Nanobody design against a Methanospirillum plasmid stabilization system protein

Target sequence: MYTLHYSNHAKRALKNLDHQVGKRIYQILESIKENPRAHIEEMKRPKGAEILYKYRIGEYRVIMSLYDNELVVLVIDIGPRRIIYKKYGGKG

Starting nanobody, numbered sequentially along the chain: QVQLQESGGGLVQAGGSLRLSCAASGSTVSKNIMTWYRQAPGKQREWVATMFSAGLLKYASSVEGRFTLSRDNAKNTVYLQMNSLKPEDTAVYYCNLSKGFTDYWGQGTQVTVSS

In silico complex, binder last:
């Protein structure tokens, strides 16, 4: 079973969300950590960029790294779709 | 069976302090989302503060800086320390435990702040 860890940026994002939205996102992430690869998608990123994964929750995207040997999911960022794709996606 | 028992409410003068307790049985507070809500007469229940299982704390703007969440894992209890109390803090305070997508509620404890 994977353990979830939250970056400082992801923690701040959760604190800034509406309470109900933040709680819902947290609950969903806890539910998928048993088998994260069955739920998350590899994100299209610029050439040479680190591999990241996304999970879609309504208009929000959760950005994660996976460390399979350690059984860790690192939640890197949470935000609206447009903001997330501007930060992590791009023209290659 | 998950059960929650709130305690620590009472009558206090404005500017005073109270510490509310929520003792849980049938589920572990450190592994679940613990939330305090409050409901004043004639008003809708409002969110006060949340402790996520990873230890992240979040407060409603009306109480931030005055209220503090903590927990005692050995007693399986969450606390809400309420300082600088105001008459508008008068309400029944409810503890909530969210296990997965299921919510469990206590019966509530009355807090009354007199001017």
């Amino acid at each position: 079973m994977y353990t979830l860890h939250y970056s400082n940026h992801a923690k701040r994002a959760l604190k800034n969300l509406d309470h109900q939205v933040g709680k819902r996102i947290y609950q969903i992430l806890e539910s998928i950590k048993e088998n994260p690869r069955a739920h998350i998608e590899e994100m299209k990123r610029p050439k040479g960029a680190e591999i990241l994964y996304k999970y879609r929750i309504g208009e929000y995207r959760v950005i994660m790294s996976l460390y399979d040997n350690e059984l860790v999911v690192l939640v890197i960022d949470i935000g609206p779709r447009r903001i997330i794709y501007k930060k992590y996606g791009g023209k290659g | 069976q998950v059960q929650l028992q709130e305690s620590g409410g009472g009558l206090v003068q404005a500017g005073g302090s109270l510490r509310l307790s929520c003792a849980a049985s049938g589920s572990t507070v450190s592994k679940n989302i613990m939330t305090w809500y409050r409901q004043a007469p004639g008003k809708q229940r409002e969110w006060v503060a949340t402790m996520f299982s990873a230890g992240l704390l979040k407060y409603a703007s009306s109480v931030e800086g005055r209220f503090t969440l903590s927990r005692d894992n050995a007693k399986n209890t969450v606390y809400l320390q309420m300082n600088s109390l105001k008459p508008e803090d008068t309400a029944v305070y409810y503890c909530n435990l969210s296990k997965g997508f299921t919510d469990y509620w206590g019966q509530g404890t009355q807090v009354t702040v007199s001017s």

All structures and outcomes here are computed predictions, and none has been measured.

Trial 1. Problem: In the binder's CDR2, Lys58 rests against target Lys15 and hydrogen-bonds to the backbone of target Leu17. What does the replacement K58N do? Solution: Predicted affinity increases, and this variant becomes the parent, the best design so far. Asn58 keeps the Lys15 contact but gives up the hydrogen bond. A short, neutral side chain may sit more comfortably beside Lys15 than another positive charge.

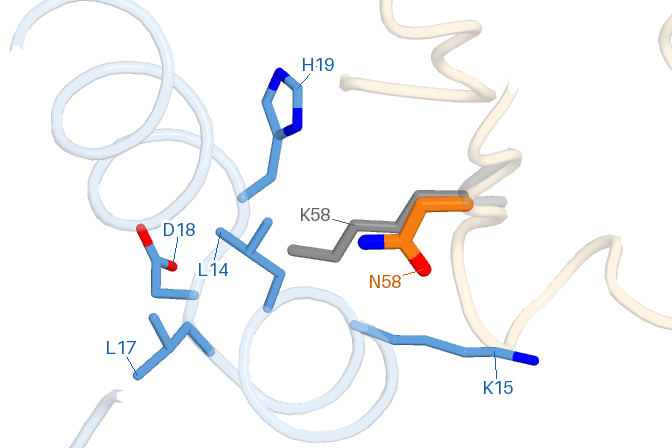
K58N near target Lys15, Leu17 and His19, with the old side chain gray, the new one orange and target residues blue. Here and below, any dashes link polar atoms that lie close in one sampled model; a bond that most other predictions lack is treated as absent in the text.

Trial 2. Problem: Binder Ser98, in CDR3, hydrogen-bonds to target Lys23. How does S98M fare? Solution: The modelled interaction gets much weaker, and the parent stays. No reliable binding arrangement emerges. Methionine lacks the hydroxyl that engages the lysine, and its extra length probably crowds the site.

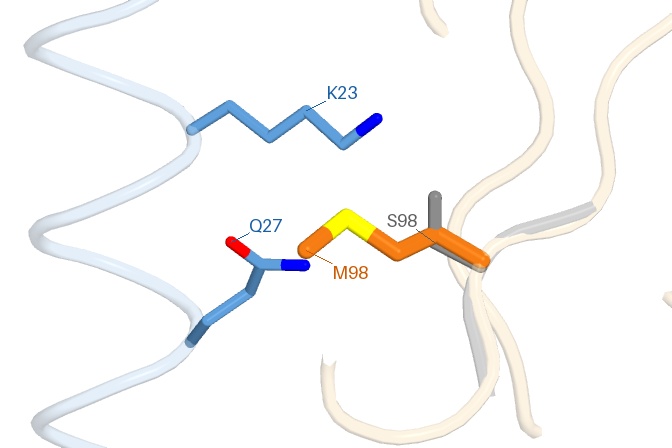
S98M overlaid on the parent's pose, with target Lys23 and Gln27.

Trial 3. Problem: The parent's Asn58 lies against target Lys15. What follows from N58D, which adds a negative charge? Solution: Predicted affinity decreases sharply, so Asn58 is kept. The model cannot place this variant with confidence. Since the two side chains are nearly the same shape, the charge or the loss of the amide's hydrogen-bond donor is the likely cause, despite the nearby lysine.

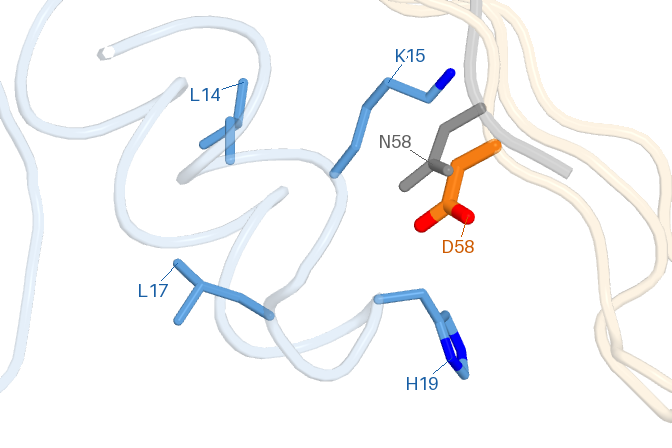
N58D with target Leu14, Lys15, Leu17 and His19.

Trial 4. Problem: Phe52, in the binder's CDR2, presses against Lys23 and Tyr26 on a target helix. What is the effect of F52I? Solution: A much weaker modelled interaction leaves the parent unchanged. The variant finds no convincing position on the target. Isoleucine is hydrophobic too, but its smaller, branched shape probably cannot reproduce the ring's broad contact.

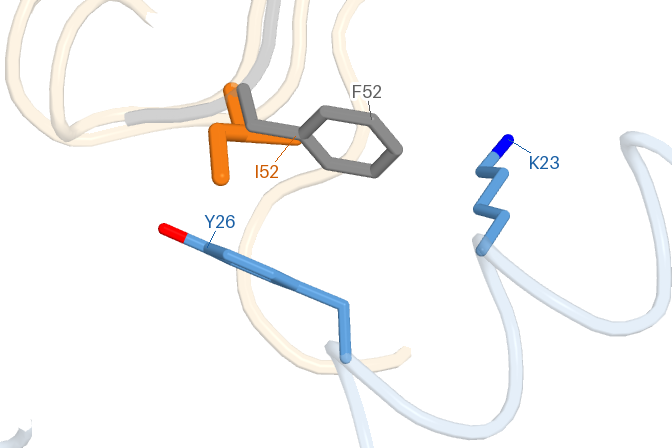
F52I superimposed on the parent's pose, beside target Lys23 and Tyr26.

Trial 5. Problem: Binder Leu56, also in CDR2, touches target Lys11 and Leu14 in the parent. What happens with L56F? Solution: The modelled interaction gets stronger, and L56F is carried forward. Phe56 retains those contacts and also reaches target Tyr6, on a strand, and Tyr26. Binder Ala54 now meets Tyr6 as well. The larger ring appears to fill this mostly hydrophobic patch more completely.

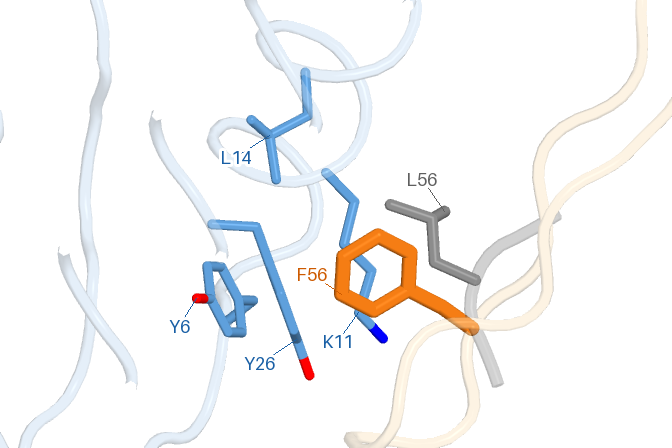
L56F among target Tyr6, Lys11, Leu14 and Tyr26.

Trial 6. Problem: The binder's CDR2 residue Ser53 hydrogen-bonds to target Tyr26 through both backbone and side chain. How does S53V compare? Solution: Predicted affinity decreases, and serine stays. Val53 preserves the backbone bond and leans on Tyr26, but this nonpolar contact apparently does not repay the loss of the hydroxyl's bond.

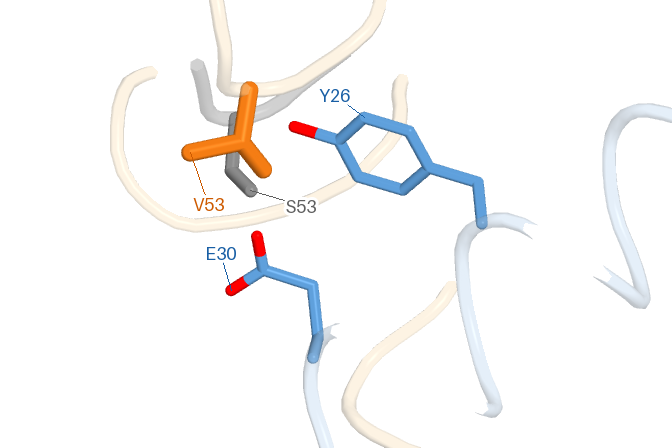
S53V beside target Tyr26 and Glu30.

Trial 7. Problem: In the current parent, Phe52 lies against target Tyr26. What does F52L do? Solution: Predicted affinity decreases steeply, and Phe52 remains. The placement of the variant is uncertain. Leucine and isoleucine branch differently yet fare alike, suggesting that this position needs the size or flatness of an aromatic ring.

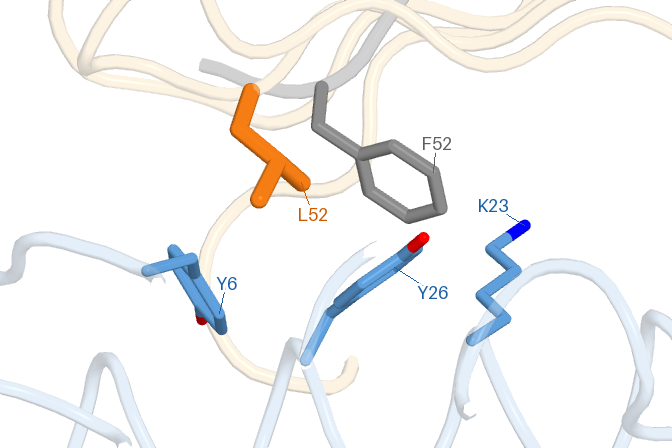
L52 of the F52L variant and the original ring, with target Tyr6, Lys23 and Tyr26.

Trial 8. Problem: Binder Asn58 still contacts target Lys15. What is the result of N58E, a longer, acidic replacement? Solution: The modelled interaction gets weaker, so the parent is retained. Glu58 touches Lys15 and hydrogen-bonds to its backbone, but forms no salt bridge. As with aspartate, the position seems poorly suited to an acid, though the longer one does less harm.

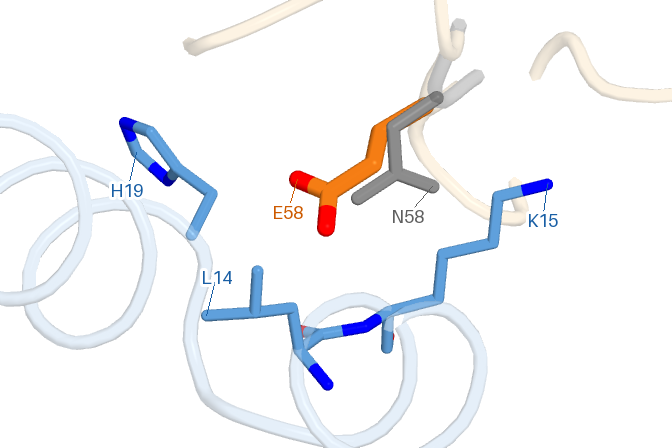
N58E near target Leu14, Lys15 and His19.

Trial 9. Problem: Binder Phe56 sits among target Tyr6, Lys11, Leu14 and Tyr26. How does F56Q change things? Solution: There is a large decrease in predicted affinity, and phenylalanine stays. No dependable complex is obtained. A flexible, polar amide presumably covers this patch less well than either leucine or phenylalanine.

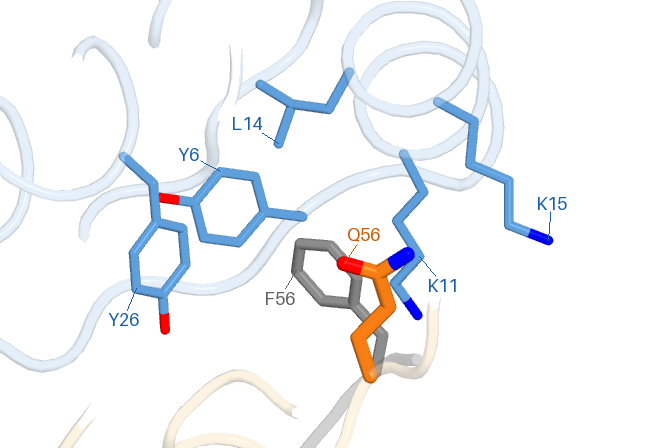
F56Q laid over the parent's pose, with target Tyr6, Lys11, Leu14, Lys15 and Tyr26.

Trial 10. Problem: Ile33, in the binder's CDR1, nestles against target Lys23, Tyr26 and Gln27. What comes of I33Y? Solution: The modelled interaction becomes far weaker, and the replacement is dropped. The model settles on no trustworthy arrangement. Isoleucine already lies close to the helix, so tyrosine may simply be too large.

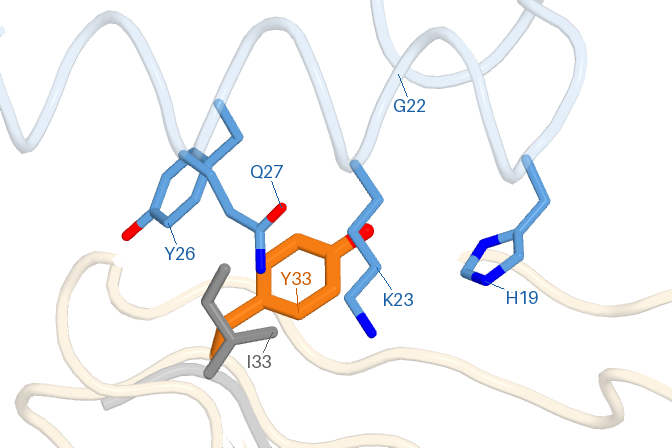
I33Y facing target His19, Gly22, Lys23, Tyr26 and Gln27.

Trial 11. Problem: N58Q lengthens the binder's amide side chain that touches target Lys15. How does it fare? Solution: Predicted affinity decreases, and Asn58 is retained. Gln58 hydrogen-bonds to the Lys15 backbone and to target His19, which it also rests on, while binder Ala54 loses contact with target Tyr6. The added length may shift CDR2, so extra hydrogen bonds need not mean a better fit.

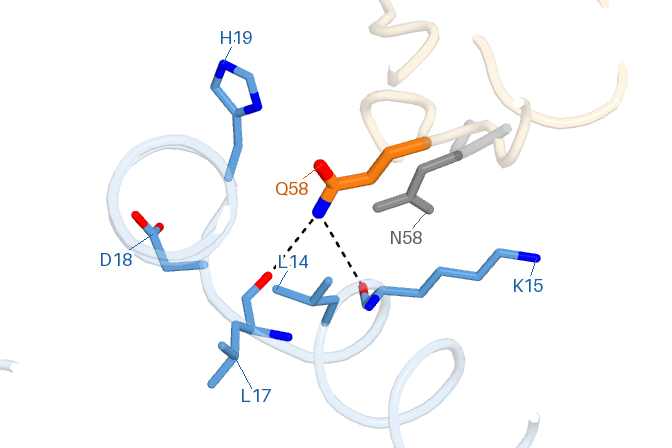
N58Q with target Lys15, His19 and their neighbors.

Trial 12. Problem: Binder Ser53 uses its backbone and hydroxyl to bond with target Tyr26. What does S53T do? Solution: Predicted affinity is essentially unchanged, and the parent stays. Thr53 makes the same hydrogen bonds. Threonine is shaped much like valine, so the difference between them points to the hydroxyl as the useful feature.

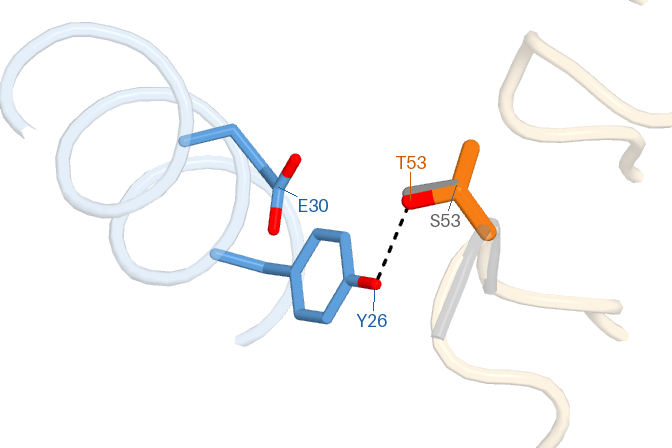
S53T next to target Tyr26 and Glu30.

Trial 13. Problem: Thr35, in the binder's CDR1, only grazes target His19 and Lys23. What is the outcome of T35H? Solution: The modelled interaction gets much weaker, so threonine is kept. The variant has no well-defined position on the target. Light contact need not mean spare room, and the imidazole ring may crowd the target or neighboring binder residues.

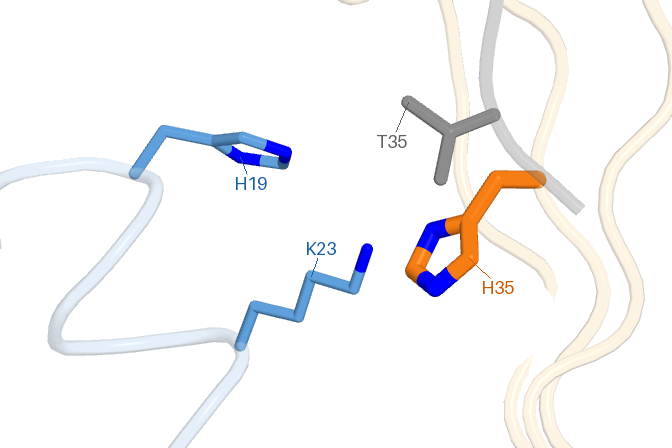
T35H with target His19 and Lys23.

Trial 14. Problem: Asp103, in the binder's CDR3, forms a salt bridge with target Lys23. What happens with D103N? Solution: Predicted affinity decreases greatly, and the parent stands. The complex can no longer be modelled confidently. Asparagine preserves the shape but removes the charge, which suggests that the ionic pairing matters.

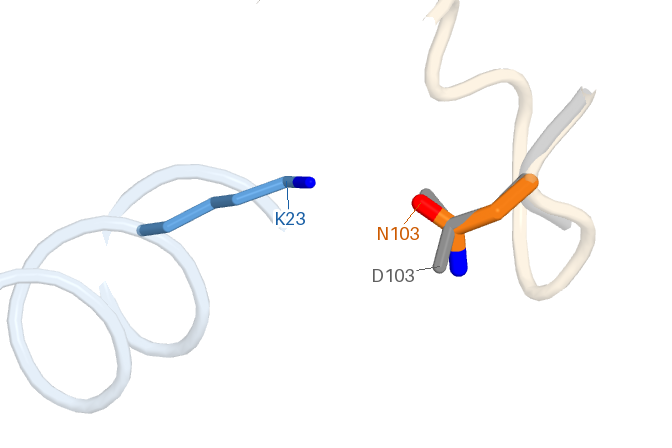
D103N overlaid on the parent's pose, beside target Lys23.

Trial 15. Problem: Binder Thr50, in CDR2, rests against target His19. How does T50N compare? Solution: A weaker modelled interaction keeps Thr50 in place. Asn50 has no lasting contact with the target. Binder Phe52 gains contact with Lys23, but Trp47 loses its hydrogen bond to His19, Ala54 leaves Tyr6 and Asn58 leaves Lys15. Threonine may therefore help seat the surrounding binder surface.

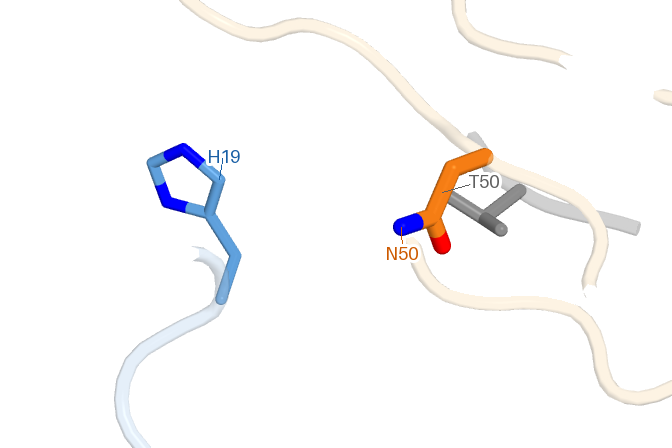
T50N near target His19.

Trial 16. Problem: Leu57, in the binder's CDR2, makes no persistent contact with the target. What does L57M do? Solution: Predicted affinity increases, and this variant becomes the parent. Met57 does not steadily touch the target either, so the contacts do not explain the gain.

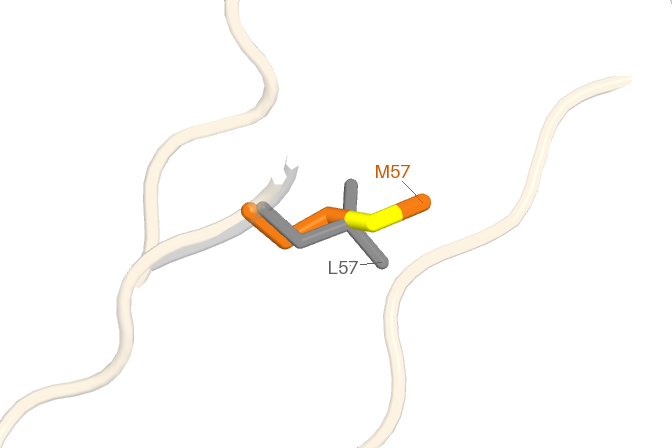
L57M, with no target residue close enough to be drawn.

Trial 17. Problem: Binder Gly55, in CDR2, also lacks a stable target contact. What follows from G55S? Solution: The modelled interaction is about as strong as before, and glycine stays. The Ser55 backbone hydrogen-bonds to target Lys11. Binder Thr50 gains a bond to His19, and Phe52 gains contact with Lys23 and a backbone bond to Tyr26. However, Ser53 loses its bonds to Tyr26 and Ala54 leaves Tyr6, so gains and losses appear to cancel.

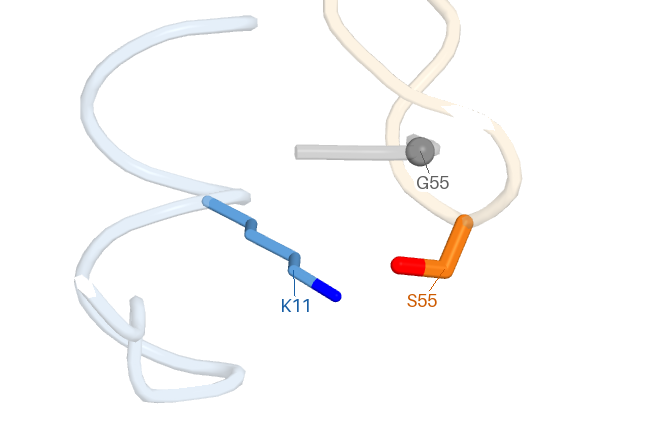
G55S beside target Lys11.

The best design overall is the one from trial 16, carrying K58N, L56F and L57M. Its predicted affinity is far higher than that of the starting nanobody, and its interface is modelled with confidence.

Final sequence: QVQLQESGGGLVQAGGSLRLSCAASGSTVSKNIMTWYRQAPGKQREWVATMFSAGFMNYASSVEGRFTLSRDNAKNTVYLQMNSLKPEDTAVYYCNLSKGFTDYWGQGTQVTVSS

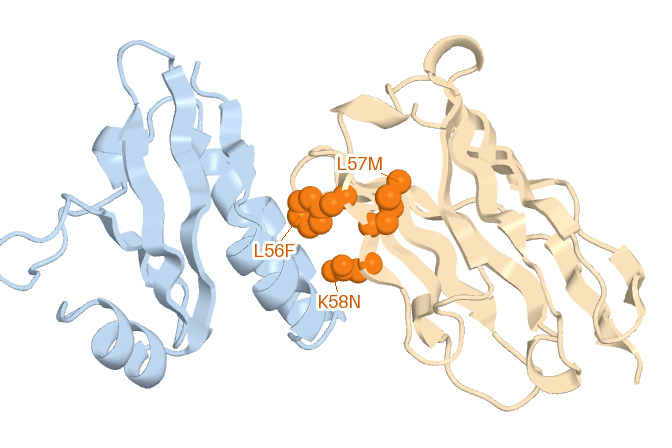
The whole final complex, with the target pale blue, the binder pale orange and the side chains that differ from the start as orange spheres.

The predictions favor a binder that fits closely around target Tyr26 and the neighboring patch of Tyr6, Lys11 and Leu14. That calls for aromatic rings at binder positions 52 and 56, a compact hydrophobic residue at 33 and a small hydroxyl side chain, serine or threonine, at 53. At target Lys23, they favor the charge of binder Asp103 and the small, polar Ser98. Beside target Lys15, short, neutral Asn58 does best, and near His19, threonines are preferred at 35 and 50. Methionine is favored over leucine at 57 for reasons that remain unclear.

Other binder residues contribute to the final model but were never replaced: Trp47 engages His19, Ala54 meets Tyr6 and Tyr26, Glu64 pairs with Lys15, the Gly100 backbone bonds to Gln27, and Phe101 covers Arg24, Gln27, Ile28 and Ser31.

The predictions argue against added bulk at binder positions 33, 35 and 98, losing the ring at 52 or 56, removing the hydroxyl at 53, asparagine at 50, charged or longer side chains at 58, and neutralizing Asp103.